The target was a Roadblock/LAMTOR2 domain-containing protein from Parabasalia. Its binding site spanned a helix near the N-terminus, the loop after it and the face of a β-sheet, where nonpolar side chains lay among charged ones.

Target sequence: MEENFQESLRSLERQAFVRYSTVVDKNGYSISSSGEATKATAAYVREVHNCAREIFPTEDSIKIVIEGTKNAVTIGEQNDFLVGIQVIKELY

The binder was a nanobody, and both chains are numbered sequentially here, without an antibody scheme.

Starting nanobody: QVQLVESGGGLVQPRGSLRLSCAASGFISSIFLMSWYRQAPGKEREMVSTIFIDLGLTNYSDSVKGRFTISRDNAKNTVYLHMNSLKPEDTAVYYCNAFGSGNSPWGQGTQVTVSS

Folding the sequences together gives this model.
């Protein structure tokens, strides 16, 4: 992975609202992860993206936002891998 | 394939204000995070602020909380850093960075100088 990408990811992971980040290969295995991420987390990130790719088979790239009332997950493509990040939303 | 151009730096008096811009072009639909960093001479680069593009959530380093605001203009594909109550300690080169664009590009930086 690029040094700039790794530096940016490490900086983001230190922020209090980030519950985890995970970098996932095409087979569903974690390349790197932080926080609350587990092996199951990486597999879920890959499987969610696989489902989205079946819905949009020809899109150049896919971004996924799963937004709940207290948490959100964003899944994005970075080169040949996926980046999944879960954050705590502020609620009133 | 994503390019970032920072602008808006300059010389400003203490307690002054400045707005930095980071304009993105290329395959911008893939970007899901954008961040501002800064590096003062002889110091390590440090995070200033981050915005989640689609969620709109923002975060700030302790050193700038309450003084800086990050925002985004979707129509112009531009992220701004609104800097208020500037201090000499804010003097640095400011860089923007984007996630979701392959190499996580950085701009060339824009100099902010706060006179003492």
């Amino acid at each position: 992975m690029e040094e700039n990408f790794q530096e940016s990811l490490r900086s983001l992971e230190r922020q209090a609202f980030v519950r985890y980040s995970t970098v996932v290969d095409k087979n569903g295995y974690s390349i790197s992860s932080s926080g609350e991420a587990t092996k199951a987390t990486a597999a879920y990130v890959r499987e969610v993206h696989n489902c989205a790719r079946e819905i949009f088979p020809t899109e150049d790239s896919i971004k996924i936002v799963i937004e709940g009332t207290k948490n959100a997950v964003t899944i994005g493509e970075q080169n040949d891998f996926l980046v999944g990040i879960q954050v705590i939303k502020e609620l009133y | 394939q994503v390019q970032l151009v920072e602008s808006g730096g300059g010389l400003v008096q203490p307690r002054g204000s400045l707005r930095l811009s980071c304009a993105a072009s290329g395959f911008i639909s893939s970007i899901f995070l954008m961040s501002w960093y800064r590096q003062a001479p002889g110091k390590e680069r440090e995070m200033v602020s981050t915005i989640f593009i689609d969620l709109g959530l923002t975060n700030y380093s302790d050193s700038v909380k309450g003084r800086f605001t990050i925002s985004r203009d979707n129509a112009k594909n531009t992220v701004y850093l609104h800097m208020n109550s500037l201090k000499p300690e804010d003097t640095a080169v400011y860089y923007c960075n984007a996630f979701g664009s392959g190499n996580s590009p950085w701009g060339q930086g824009t100099q902010v100088t706060v006179s003492s």

All structures and changes in binding were computed, and none was checked by experiment. Each variant was built on and compared with the best design so far, the reference. Swaps always name binder residues, and the residues they contact belong to the target.

The first variant, G100R, replaced a CDR3 glycine whose backbone hydrogen-bonded to target Q78. With this swap built in, the target was predicted to find the nanobody a looser partner, and the reference stayed. No reliable pose emerged, so arginine's contacts were unknown. The loop may have needed glycine's small size or backbone freedom.

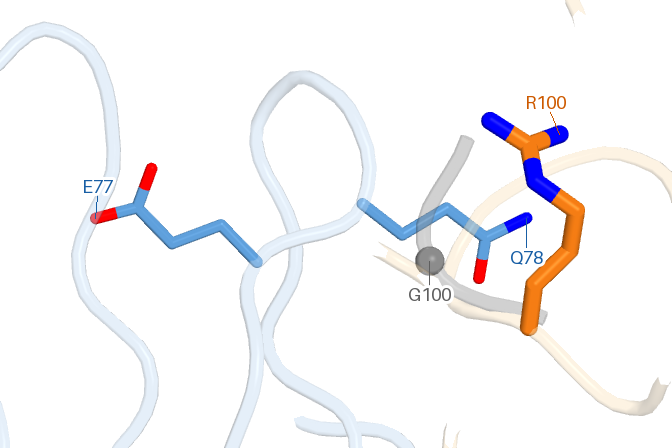
G100R near target E77 and Q78, with the old side chain gray, the new one orange and target residues blue. The close-ups each come from a single predicted structure, whose polar contacts are dashed; the text counts only contacts that most of the models share.

G102M altered another CDR3 glycine, whose backbone bonded to target Q78 and N79. On this prediction binding would be weaker, and the swap was dropped. Methionine rested against target M1 without those bonds, and binder R45 lost its salt bridge to target E7. A contact with the chain terminus was probably a poor trade for backbone hydrogen bonds.

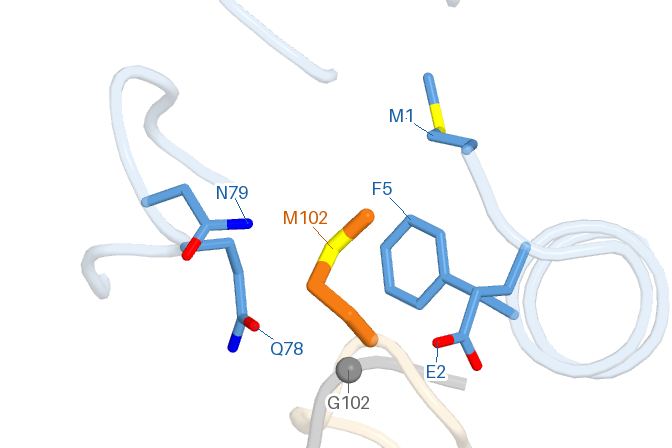
G102M near target M1, F5, Q78 and N79, with the old binder laid onto the new pose.

G100L returned to the glycine that bonded to target Q78. This was probably a worse binder, and it was set aside. Again the complex could not be placed with confidence. Since leucine and arginine both fared poorly, the trouble seemed to lie in having a sizeable side chain here, whatever its charge.

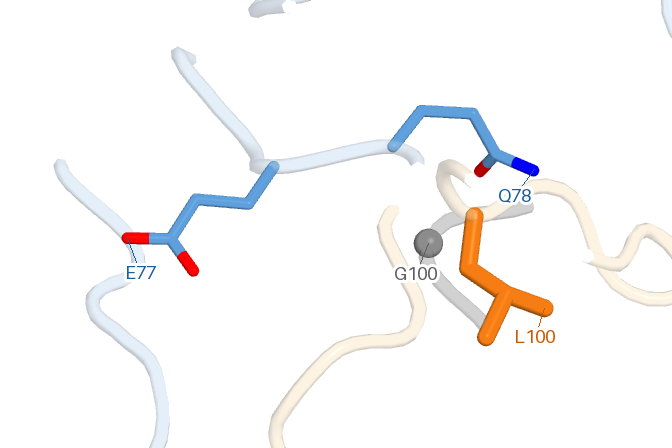
G100L near target E77 and Q78, with the variant laid onto the earlier pose.

F52T shrank a CDR2 residue that lay against target F17, T74 and V87. Binding was expected to strengthen greatly, and this became the reference. Threonine kept only F17, but binder F32 gained target K63, binder T50 gained Q15 and binder S101 gained G76, while a few contacts elsewhere lapsed. The ring may have been propping the surfaces apart, so that removing it let the neighbouring loops settle.

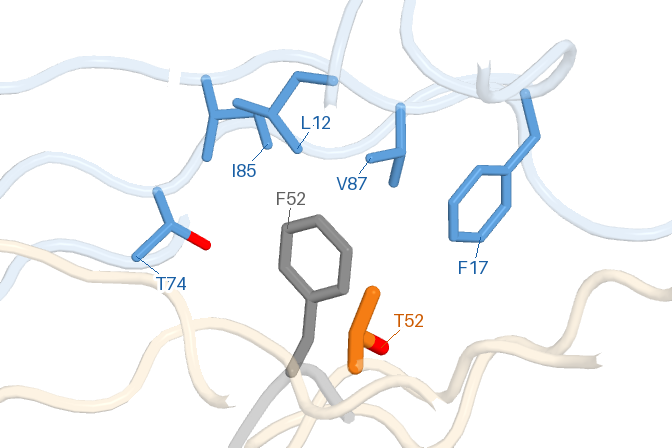
F52T among target L12, F17, T74, I85 and V87.

F32W enlarged the CDR1 ring that sat on target K63, T74, I75, G76, V83 and I85. In silico, affinity declined, so phenylalanine stayed. Tryptophan kept all those partners and added Q78, but binder M47, T50 and L55 lost target Q15, F17 and V65, respectively. Despite some gains elsewhere, the larger ring probably disturbed the fit of its surroundings.

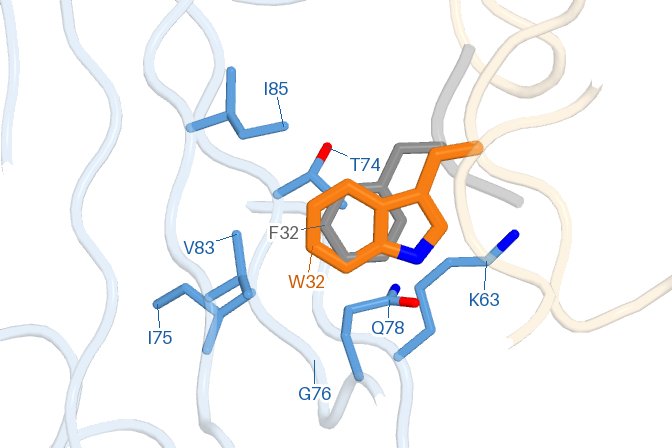
F32W against target K63, T74, I75, G76, Q78, V83 and I85.

S101V/G102F changed adjacent CDR3 positions. The serine touched target G76 and E77 and bonded to the E77 backbone, while the glycine by now only grazed F5 and Q78. The target was predicted to hold this variant more loosely, and it was not kept. Valine moved to F5, V23, Q78 and V83, and phenylalanine met F5, Q78 and N79. The serine's bond was gone, as was binder I31's backbone bond to target K63, suggesting that the added nonpolar contact came at the expense of polar anchors.

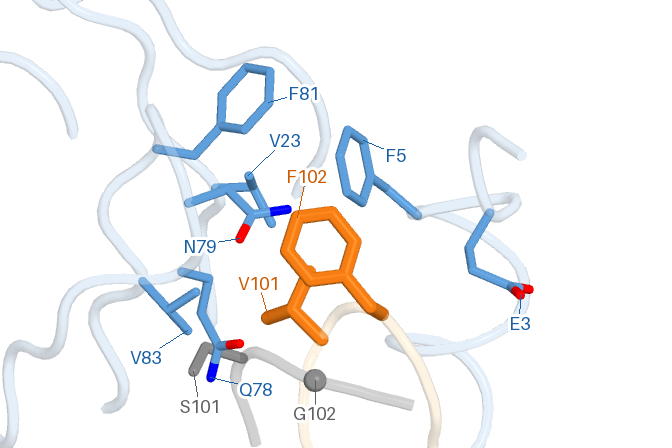
S101V/G102F near target F5, V23, Q78, N79 and V83, with the old binder laid onto the new pose.

F99M/S101Y replaced that same serine, bonded to target E77, along with the CDR3 phenylalanine that nestled among target F5, S8, L9, L12 and V83. The calculation pointed to much weaker binding, and the reference stood. The nanobody shifted, leaving methionine with only L12 and tyrosine on Q78 and V83. Losing either the ring's link between helix and sheet or the serine's bond could have been responsible.

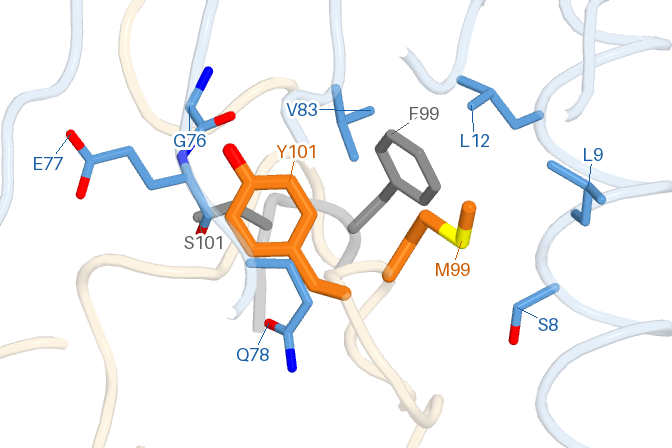
F99M/S101Y near target S8, L9, L12, G76, E77, Q78 and V83.

S29A/L55T changed a CDR1 serine whose backbone bonded to target K63 and a CDR2 leucine resting on target V65 and E67. The result was probably a far worse binder and was discarded. Alanine preserved the backbone bond, but threonine scarcely reached either partner, and binder S101 lost its bond to target E77. The shorter, more polar residue at 55 was the likelier cause, though it was not tested alone.

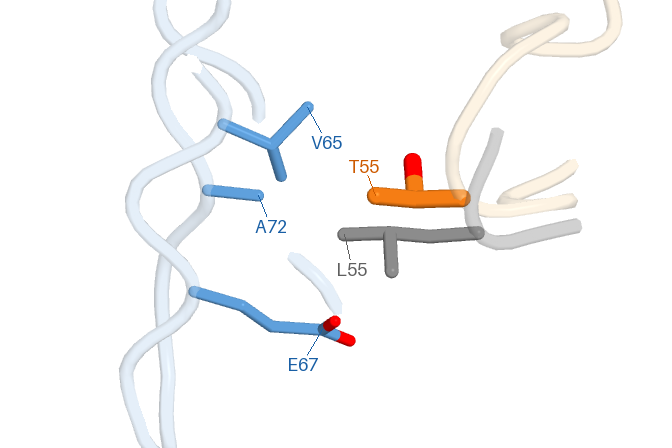
L55T beside target V65, E67 and A72.

F32K/T52W replaced the phenylalanine spread over target K63, T74 to G76, V83 and I85, and the threonine touching target F17. With both applied, binding was expected to weaken sharply, so neither was retained. There was no trustworthy pose to inspect. Lysine would have brought charge onto a largely nonpolar patch beside target K63, and tryptophan would have restored bulk where trimming had helped, so either was a plausible culprit.

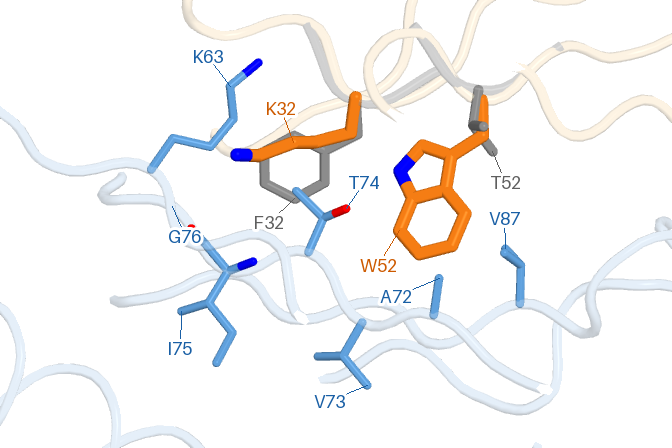
F32K/T52W near target K63, A72, T74, G76 and V87, with the variant laid onto the earlier pose.

D54N/F99W neutralized a CDR2 aspartate that formed a salt bridge with target K63 and touched V65, and enlarged the ring lying between the target's helix and V83. Computed affinity fell far below that of the reference, which was kept. Asparagine retained V65 but made only a hydrogen bond to K63. Tryptophan bonded to S8 and reached S21 and I85, giving up F5 and L9. The lost charge pair, the altered helix packing or both may have mattered.

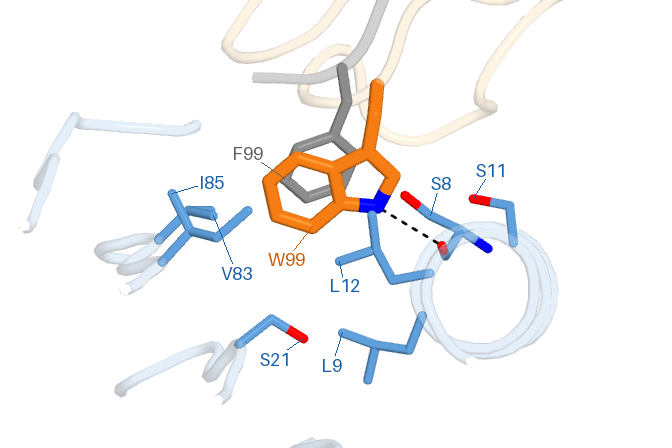
F99W among target S8, L9, L12, S21, V83 and I85.

L55I changed only the branching of the leucine on target V65 and E67. The modelled target found this a much looser partner, and leucine stayed. Isoleucine merely brushed V65, E67 and A72, and binder S101 lost its hold on target G76 and E77. Threonine, also branched at the β-carbon, had behaved similarly, so leucine's shape appeared to matter beyond its hydrophobicity.

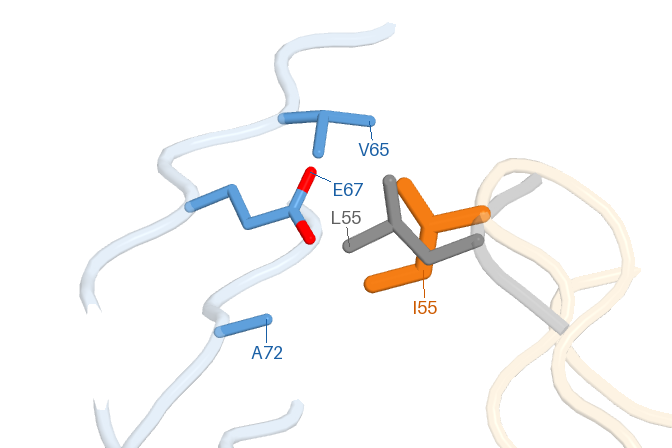
L55I beside target V65, E67 and A72.

L55P/T58K replaced that leucine, on target V65 and E67, and a CDR2 threonine hydrogen-bonded to target E90. Binding was predicted to be much weaker, and the pair was rejected. The nanobody moved, putting proline against Y92 and leaving lysine in faint contact with F17, with no salt bridge to E90. Binder F32 also lost target I75 and I85. Proline may have distorted the loop, although the lost threonine bond could have contributed.

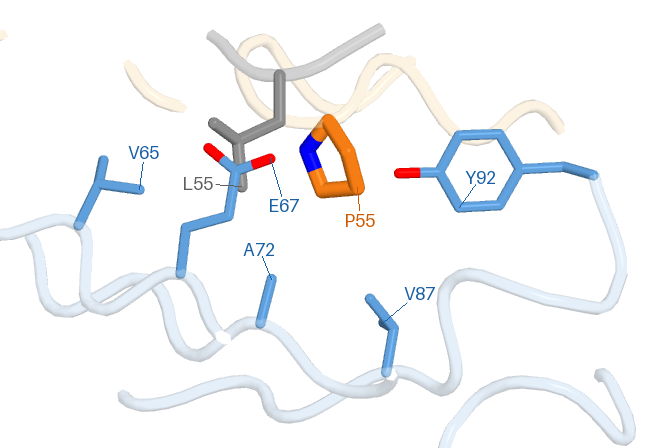
L55P with target V65, E67, A72, V87 and Y92.

D54W put a bulky aromatic in place of the aspartate that paired with target K63 and touched V65. This was probably a far poorer binder, and it went no further. No dependable pose was found. Like asparagine, tryptophan could not form the salt bridge, which was consistent with a need for the negative charge, though size could also have interfered.

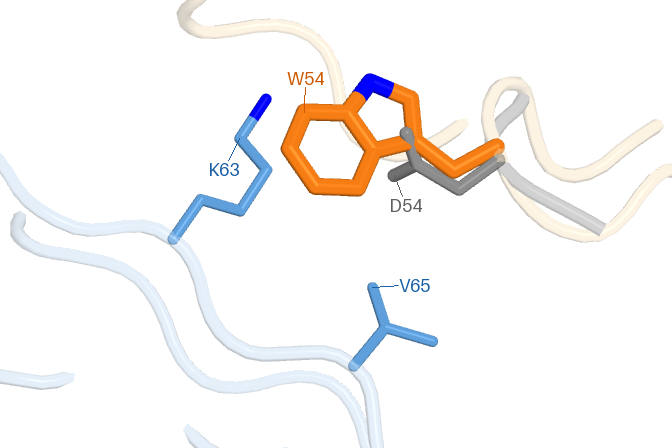
D54W near target K63 and V65.

L57W enlarged a CDR2 leucine that touched only target K89. Binding was expected to strengthen, and the variant became the reference. Tryptophan spread across E67, K70, N71, A72, V87, I88 and K89, and binder K65 gained a salt bridge to target E90. The indole apparently filled unused space, where it could lie against both nonpolar residues and the aliphatic stems of lysines.

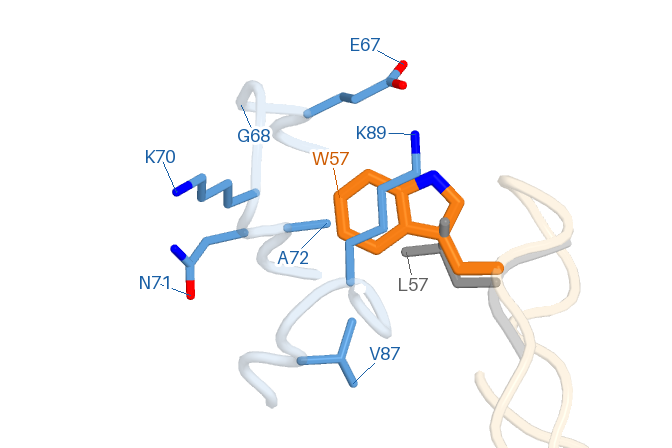
L57W among target E67, K70, N71, A72, V87 and K89.

S29G removed the side chain of the serine whose backbone bonded to target K63. In silico, affinity was about level with the reference, which remained in place. Glycine made the same bond, as alanine had, so the serine hydroxyl seemed dispensable.

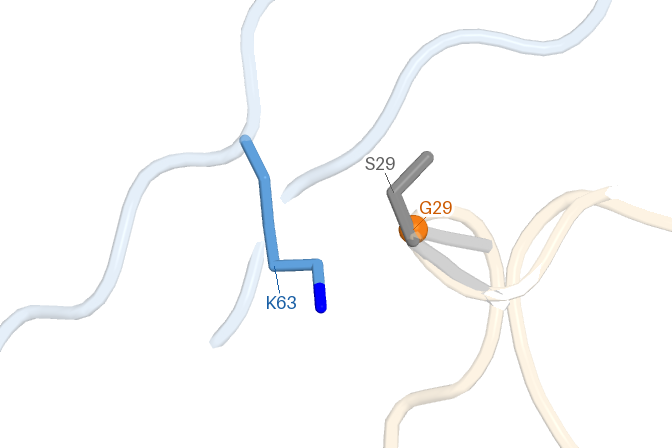
S29G beside target K63.

L55E/G100Y changed the leucine on target V65 and E67 and the glycine that now lightly touched target F5 and V83. The target was predicted to grip this variant far more loosely, and it was dropped. The pose was too uncertain to read. Glutamate might have been repelled by target E67, and tyrosine added bulk where arginine and leucine had already fared poorly, but the effects could not be separated.

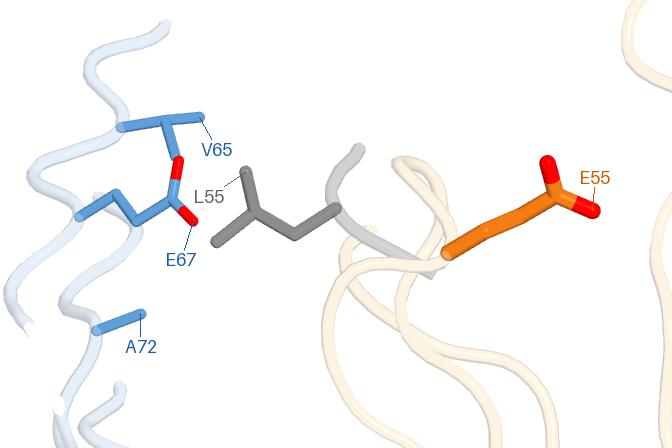
L55E near target V65, E67 and A72, with the variant laid onto the earlier pose.

S29F/N103G replaced the serine bonded through its backbone to target K63 and a CDR3 asparagine with no lasting target contact. On this prediction binding would be stronger, and both swaps entered the reference. Phenylalanine kept the backbone bond and also lay against S61, I62 and K63. Glycine hardly touched S8, but neighbouring binder S104 gained a hydrogen bond to target S11. The added CDR1 packing, a more flexible CDR3 or both could have helped.

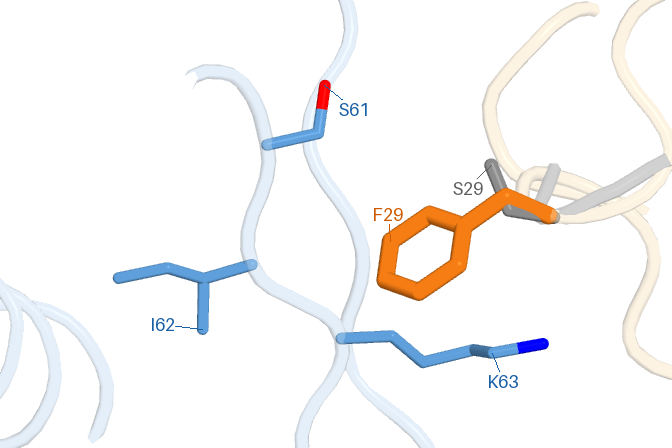
S29F against target S61, I62 and K63.

F29N/W57L removed the ring on target S61 to K63 and the indole that extended from target E67 to K89. This was probably a worse binder, so both aromatics stayed. Asparagine kept only the backbone bond to K63, and leucine only its contact with K89. Salt bridges from binder E44 to target R14 and from binder K65 to target E90 also disappeared. The loss fitted the earlier gain from L57W alone, while leaving the share of position 29 unresolved.

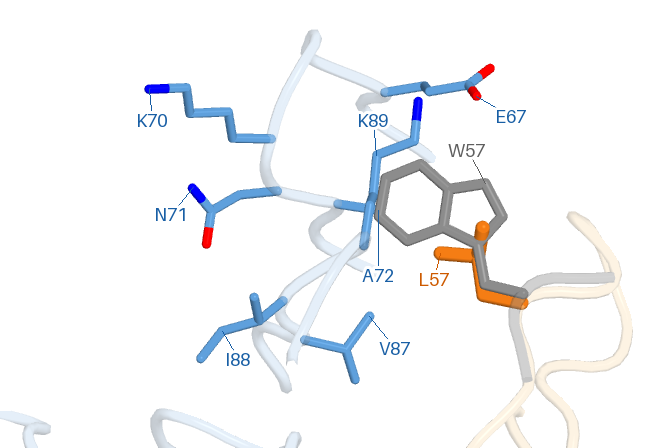
W57L among target E67, K70, N71, A72, V87, I88 and K89.

N59R/N97Q lengthened a CDR2 asparagine that touched target F17 and bonded to E90, and a CDR3 asparagine that just reached target S11. Binding was expected to remain about the same, and the reference was unchanged. Arginine lay against F17 and E90 and bonded to the I88 backbone without forming a salt bridge, while glutamine stayed marginal. One set of polar contacts seemed simply to have replaced another.

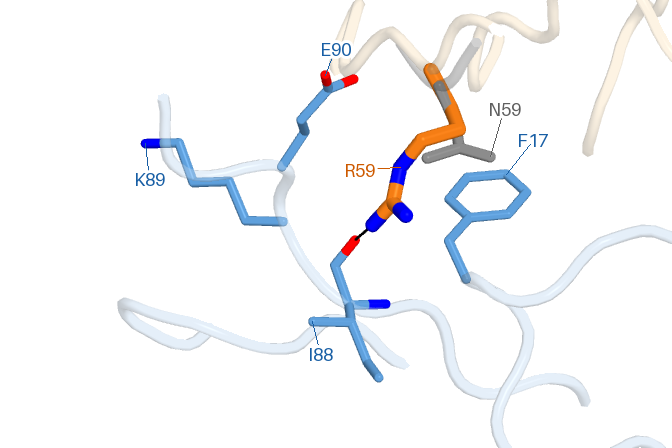
N59R near target F17, I88, K89 and E90.

The best design overall carried S29F/F52T/L57W/N103G. It had a confidently modelled interface and was predicted to bind far better than the starting nanobody.

Final nanobody: QVQLVESGGGLVQPRGSLRLSCAASGFIFSIFLMSWYRQAPGKEREMVSTITIDLGWTNYSDSVKGRFTISRDNAKNTVYLHMNSLKPEDTAVYYCNAFGSGGSPWGQGTQVTVSS

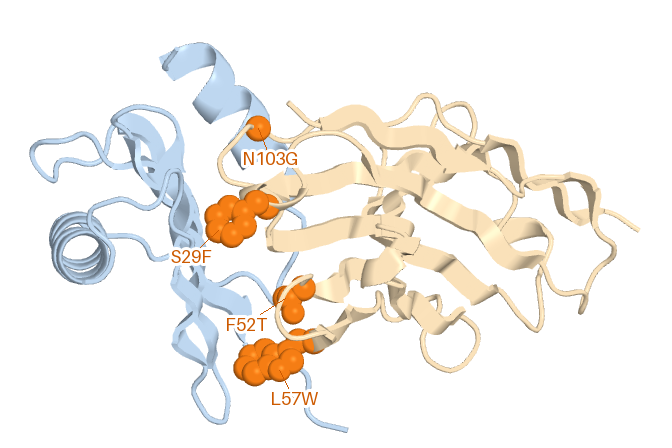
The final complex, with the target pale blue, the binder pale orange and the side chains that differ from the start as orange spheres.

The predictions favored aromatic rings matched to the space available. Binder F32 covered the target sheet around T74, V83 and I85, binder F99 linked that sheet to target L9 and L12, and binder W57 filled the area around target A72, V87 and K89. Tryptophan suited position 57 but not 32, and both replacements of F99, each tested with another swap, fared poorly. Phenylalanine at 29 and glycine at 103 were favored as a pair.

Between these anchors, the models preferred a small threonine at binder position 52 beside target F17, leucine at 55 on target V65 and E67, and aspartate at 54 opposite target K63, which also bonded to the CDR1 backbone. In CDR3 they favored glycine at 100 and 102 and, less certainly, serine at 101 for its bond to the backbone of target E77. The changes to avoid, on these predictions, were bulk at 52 or 100 to 102, β-branching at 55 and loss of the charge at 54.